User: The target is a DUF402 domain-containing protein from Bacillota: MNVDYIDFKTVSLTSKLDTSIGAELQLTQTGKVSVKLPEEWSGFAFLYLNIVIHDPEDKYFVFDITTETVIKLPDDVKEFSEEAMNAGMEIAQDKTFEAIRGISVAMGINELDLSGK

The starting binder is a nanobody: DVQLVESGGGLVQAGGSLRLSCAASGFTGDFYISYWGRQAPGKGREWVSGIYVRTGYTAYASSVKGRFTISRDNAKNTLYLQMNNLKPEDTALYYCAKAVVTPDGTYYYWGQGTQVTVSS

How does it sit on the target?

Advisor: Every structure and outcome here is predicted, and none comes from measurement. Numbering runs sequentially along each chain, without an antibody scheme.

The nanobody covers a set of target strands and adjoining loops. In CDR1, I33 rests on target F44 and F46. In CDR2, Y52 and Y57 cover nonpolar residues around target I6 and hydrogen-bond to target D7 and D4, respectively. CDR3 reaches target K36, P38, E39, F46 and Y48, while binder Y35, R45 and Y95 make polar contacts with target E40.

User: Tag the T106→M variant, in CDR3, as better, worse or a tie.

Advisor: A predicted tie. Threonine has no consistent partner here, whereas methionine reaches target P38. Meanwhile, binder V101 loses its backbone hydrogen bond to target Y48, so gain and loss may cancel. The starting design remains the incumbent, the best so far.

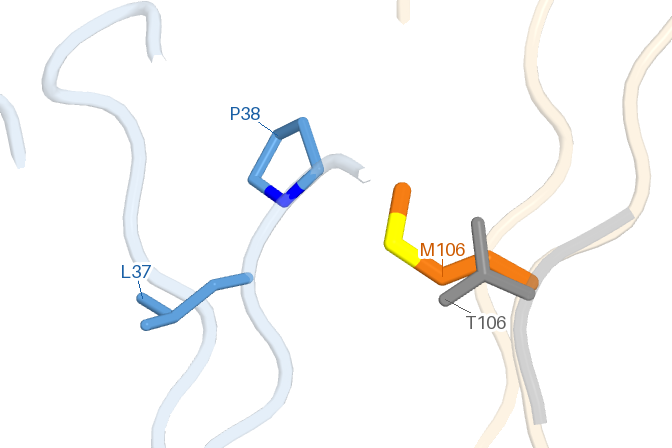
T106→M is shown near target L37 and P38, with the old side chain gray, the new one orange and target residues blue. Throughout, dashed lines are the polar contacts of just the one model drawn; the text follows the consensus of the predictions, so the two can differ.

User: Is P103→I, also in CDR3, deleterious to binding?

Advisor: No, it is predicted to be advantageous. Both residues lie against target Y48, so the contacts alone do not explain the gain. The change is carried forward in a new incumbent.

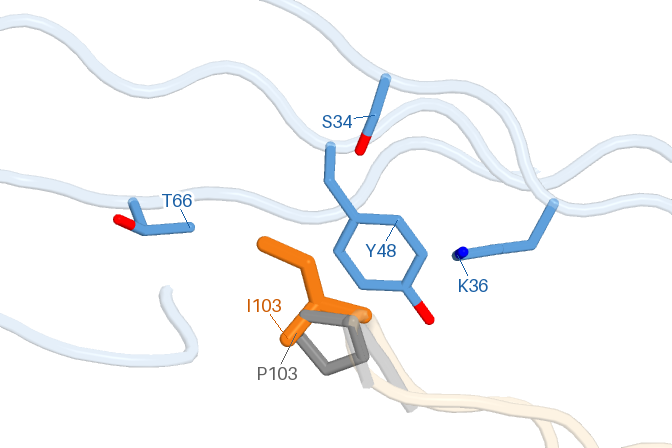
P103→I is shown with target S34, K36, Y48 and T66.

User: Is Y108→D, further along CDR3, predicted to strengthen or weaken binding?

Advisor: It is predicted to strengthen it. Tyrosine leans on target P38 and E39 and hydrogen-bonds to the latter's backbone. Aspartate keeps both interactions with target E39, despite bringing two negative charges together. Elsewhere, binder Y35, A99 and T106 gain contact with target E40, P38 and K36, respectively. Removing the ring may let the surrounding residues settle closer. This variant becomes the incumbent.

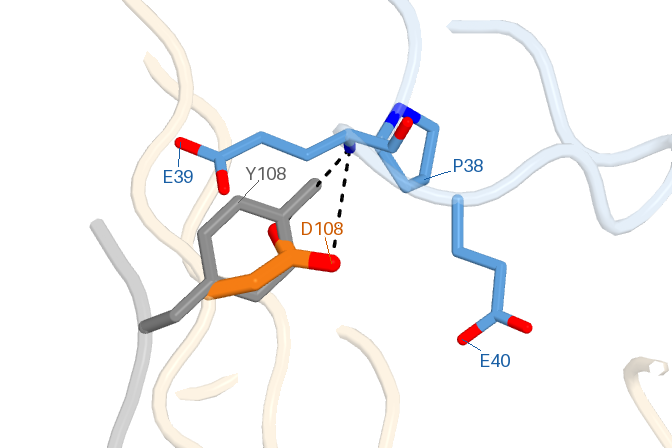
Y108→D appears beside target P38, E39 and E40.

User: Should D108→F be considered a gain-of-binding variant?

Advisor: No, it loses predicted binding. Phenylalanine still touches target E39 but cannot supply aspartate's hydrogen bond. Binder A99 comes away from target P38, and binder T106 loses target K36 and its bond to the target L37 backbone, suggesting that a ring unsettles CDR3. A salt bridge gained between binder R45 and target E40 does not compensate, and the incumbent keeps D108.

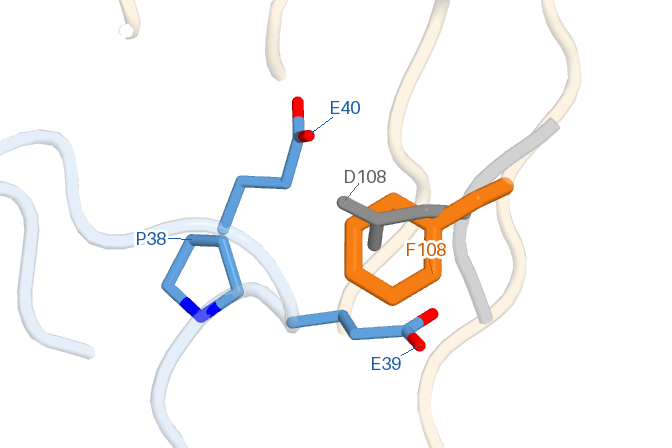
D108→F appears beside target P38, E39 and E40.

User: How would you tag Y57→V + A59→E, both in CDR2: better, worse or tie?

Advisor: Worse, by a large predicted margin. Tyrosine spans target D4, I6, F44 and K72 and hydrogen-bonds to the first, whereas valine only grazes target I6. Glutamate keeps alanine's contacts with target F44 and K72 and adds a salt bridge to that lysine, but it also approaches the acidic target D4. Lost ring coverage, repulsion or both could be responsible. Neither change is kept.

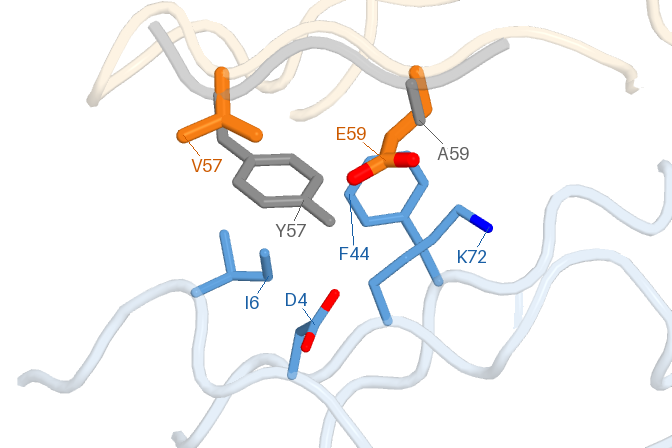
Y57→V + A59→E is shown among target D4, I6, F44 and K72.

User: Is S34→I + T106→S, in CDR1 and CDR3, deleterious to binding?

Advisor: No, the pair is computed to be advantageous. Binder position 34 has no lasting contact with the target before or after. At binder position 106, threonine's contacts with target K36 and L37, including the backbone hydrogen bond, give way to serine resting on target P38. Binder F31 takes over target K9 from binder Y32, which also leaves target F46, and binder R45 and Y95 close against target E40. Isoleucine might reshape CDR1 from within, but neither change can be credited alone. Both enter the incumbent.

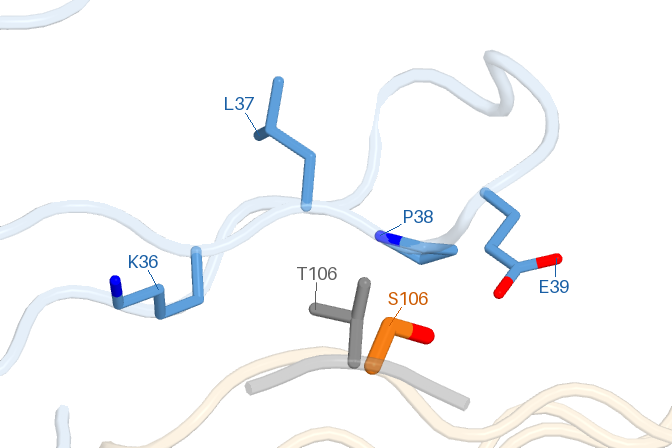
T106→S is shown with target K36, L37, P38 and E39.

User: Is Y57→F predicted to strengthen or weaken binding?

Advisor: Neither; predicted binding stays about the same. Phenylalanine retains target D4, I6, F44 and K72 as neighbours, although the hydrogen bond to target D4 disappears and binder W110 loses touch with target E39. The hydroxyl therefore seems dispensable when the ring remains. The incumbent keeps tyrosine.

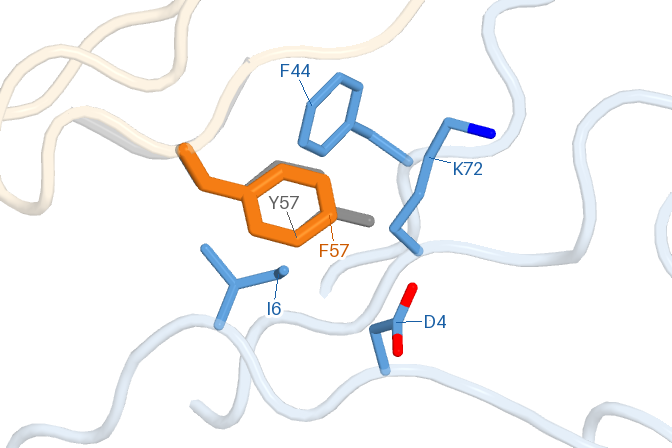
Y57→F is shown among target D4, I6, F44 and K72.

User: Does V101→F, in CDR3, count as a gain-of-binding variant?

Advisor: No, predicted binding falls sharply. Valine fits among target K36, P38 and F46, with its backbone bonded to target Y48. Phenylalanine adds target L37 but loses that bond. Binder I103 moves from target Y48 to T66, and the backbones of binder T102 and I103 bond to target K36. Binder Y35 loses its hydrogen bond to target E40, and binder S106 leaves target P38. The extra bulk seems to force a less favorable loop arrangement, so valine stays.

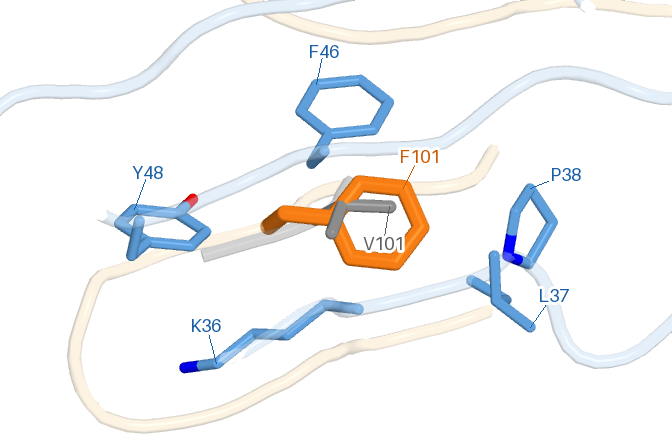
V101→F is drawn with target K36, L37, P38, F46 and Y48.

User: Is F31→H + D108→Y, in CDR1 and CDR3, better, worse or a tie?

Advisor: Worse, as modelled. Histidine exchanges phenylalanine's contact with target K9 for a hydrogen bond to target E68. Tyrosine keeps the bond to the target E39 backbone, removes the pairing of negative charges and reaches target P38. However, binder S106 loses that proline, binder V101 loses target K36, and binder Y95 loosens against target E40. This fits the idea that a ring at 108 disturbs CDR3, though histidine may contribute. The incumbent stands.

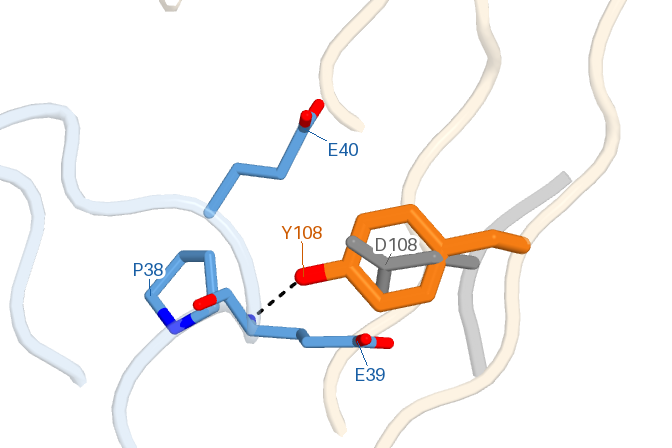
D108→Y appears beside target P38, E39 and E40.

User: Is the reversal I103→P deleterious to binding?

Advisor: No, it is predicted to be neutral. Either residue rests on target Y48. Isoleucine's earlier advantage does not reappear, perhaps because the surrounding loop has since changed, but the contacts give no explanation. Isoleucine remains in the incumbent.

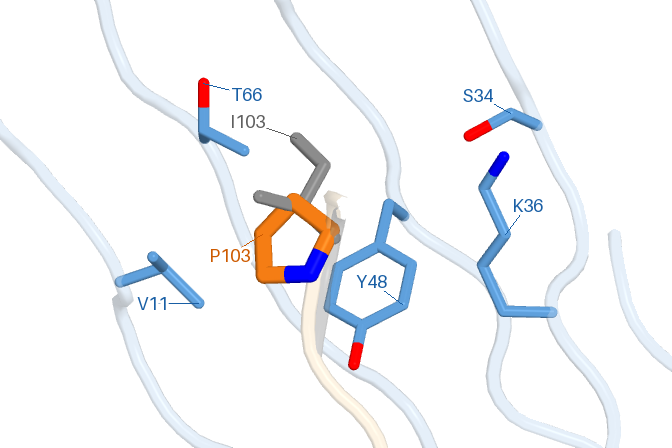
I103→P is shown with target V11, S34, K36, Y48 and T66.

User: Is Y52→D + S106→D, in CDR2 and CDR3, expected to strengthen or weaken binding?

Advisor: It is expected to weaken it greatly. In the incumbent, Y52 covers target I6, D7, F46 and V70 and hydrogen-bonds to that aspartate, while binder S106 meets target P38. The variant cannot be placed reliably, so its contacts are unknown. Removing a broad aromatic contact and adding negative charges near an acidic surface are both plausible causes. Neither change is carried forward.

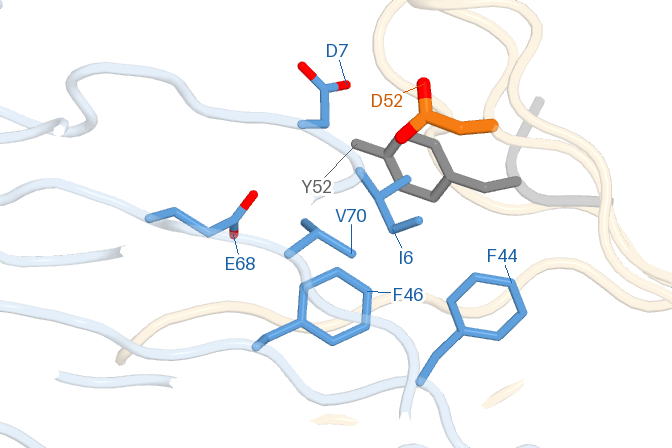
Y52→D is drawn with target I6, D7, F44, F46, E68 and V70.

User: Should V101→W be considered a gain-of-binding variant?

Advisor: No, it shows a large loss of computed binding. Tryptophan touches target K36 and F46 but gives up valine's contact with target P38 and backbone bond to target Y48. Despite some gains elsewhere, binder F31 leaves target K9, and binder Y35 again loses its hydrogen bond to target E40. Both aromatic replacements appear too large for this spot, and the incumbent keeps valine.

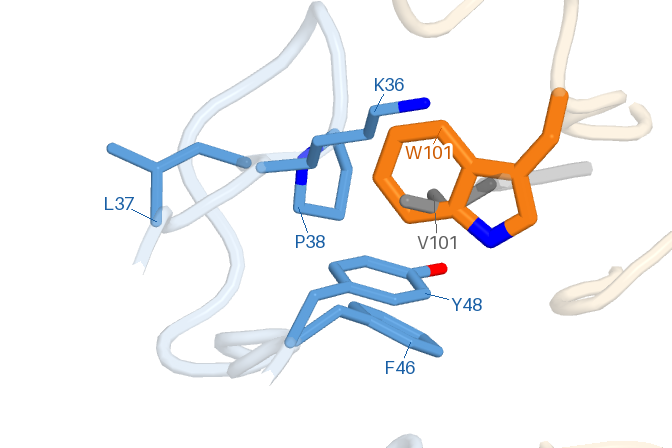
V101→W is drawn with target K36, L37, P38, F46 and Y48.

User: Tag the I103→Q variant as better, worse or a tie.

Advisor: The predictions give a tie. Glutamine lies against target Y48 as isoleucine does, and adds a backbone hydrogen bond to it without clear benefit. This position seems to tolerate quite different side chains that maintain the contact. The incumbent is unchanged.

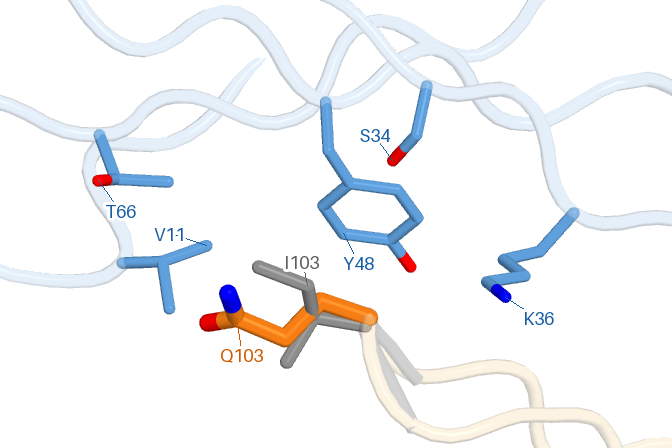
I103→Q is shown with target V11, S34, K36, Y48 and T66.

User: Is T55→E + T102→I, in CDR2 and CDR3, deleterious to binding?

Advisor: Yes, it is predicted to be strongly deleterious. Binder T55 rests on target D7; glutamate also reaches target I6 but puts a negative charge beside that aspartate. Binder position 102 only brushes target K36 and Y48 with either residue. Further away, binder Y35 and Y95 lose their hydrogen bonds to target E40. Repulsion is a plausible cause, although the two changes are not separated here. Both are left out.

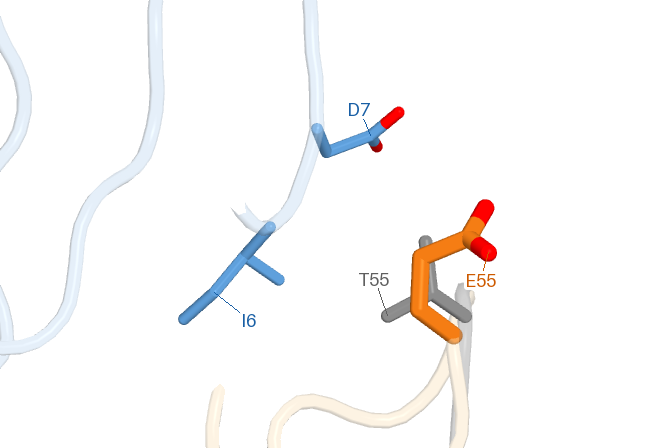
T55→E appears next to target I6 and D7.

User: Is I33→F, in CDR1, predicted to strengthen or weaken binding?

Advisor: It is predicted to weaken it. Isoleucine sits against both target F44 and F46. Phenylalanine keeps the first but leaves the second for target P38 and S42, while binder R45 and Y95 fit less closely against target E40. The smaller, branched side chain probably suits the two target rings better, and it stays.

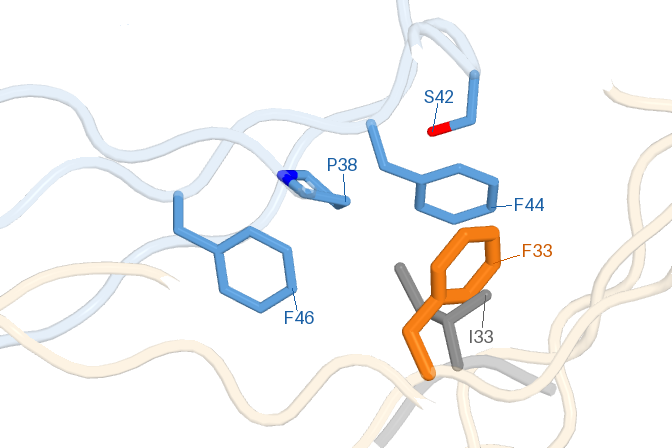
I33→F is shown with target P38, S42, F44 and F46.

User: Does T102→L count as a gain-of-binding variant?

Advisor: No, the predicted effect is neutral. Leucine, like threonine, only skims target K36 and Y48, so its extra nonpolar surface probably finds little to cover. This hints that T55→E is the costlier half of the earlier pair, although leucine is an imperfect stand-in for isoleucine. The incumbent keeps threonine.

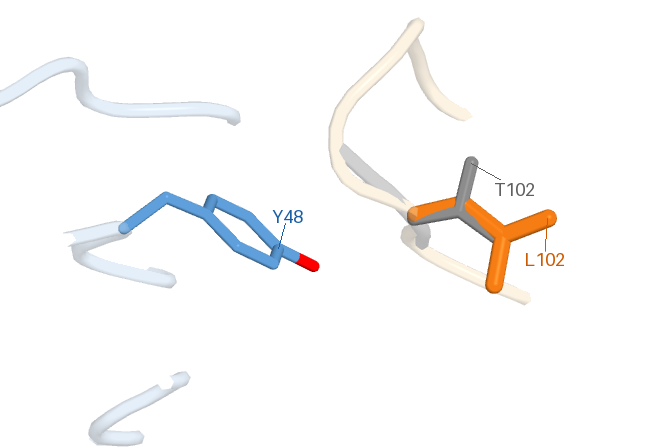
T102→L appears near target Y48.

User: Which design comes out best overall?

Advisor: The one carrying S34→I + P103→I + T106→S + Y108→D. Its predicted binding is far better than the starting design's, and its interface is modelled with confidence.

Its sequence is: DVQLVESGGGLVQAGGSLRLSCAASGFTGDFYIIYWGRQAPGKGREWVSGIYVRTGYTAYASSVKGRFTISRDNAKNTLYLQMNNLKPEDTALYYCAKAVVTIDGSYDYWGQGTQVTVSS

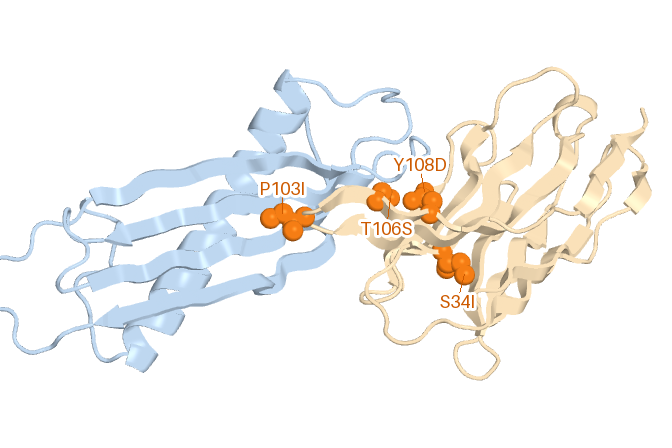
The whole final complex is shown with the target pale blue, the binder pale orange and the side chains that differ from the start as orange spheres.

User: What does this target want from a binder?

Advisor: The predictions favor nonpolar side chains sized to fit the exposed strands. That means aromatic rings at binder 52 and 57 over the patch formed by target I6, F44, F46 and V70, with the hydroxyl optional at 57, although the evidence for needing those rings comes from paired changes. Compact, branched residues do best at binder 33 and 101, both beside target F46.

Around that patch, they favor polar partners for the target's acids: binder R54 for target D7, binder K65 for target D75, and binder Y35, R45 and Y95 for target E40. These positions are not varied directly, but binder Y35 loses its hydrogen bond in several of the poorest variants.

In CDR3, aspartate is preferred to a ring at 108, and serine at 106 is favored together with isoleucine at binder 34. Binder 102 accepts threonine or leucine, and 103 accepts varied residues that stay against target Y48. The predictions argue against aromatic bulk at binder 33, 101 or 108 and, less certainly, against stripping the CDR2 rings or adding acidic residues near target D4 and D7.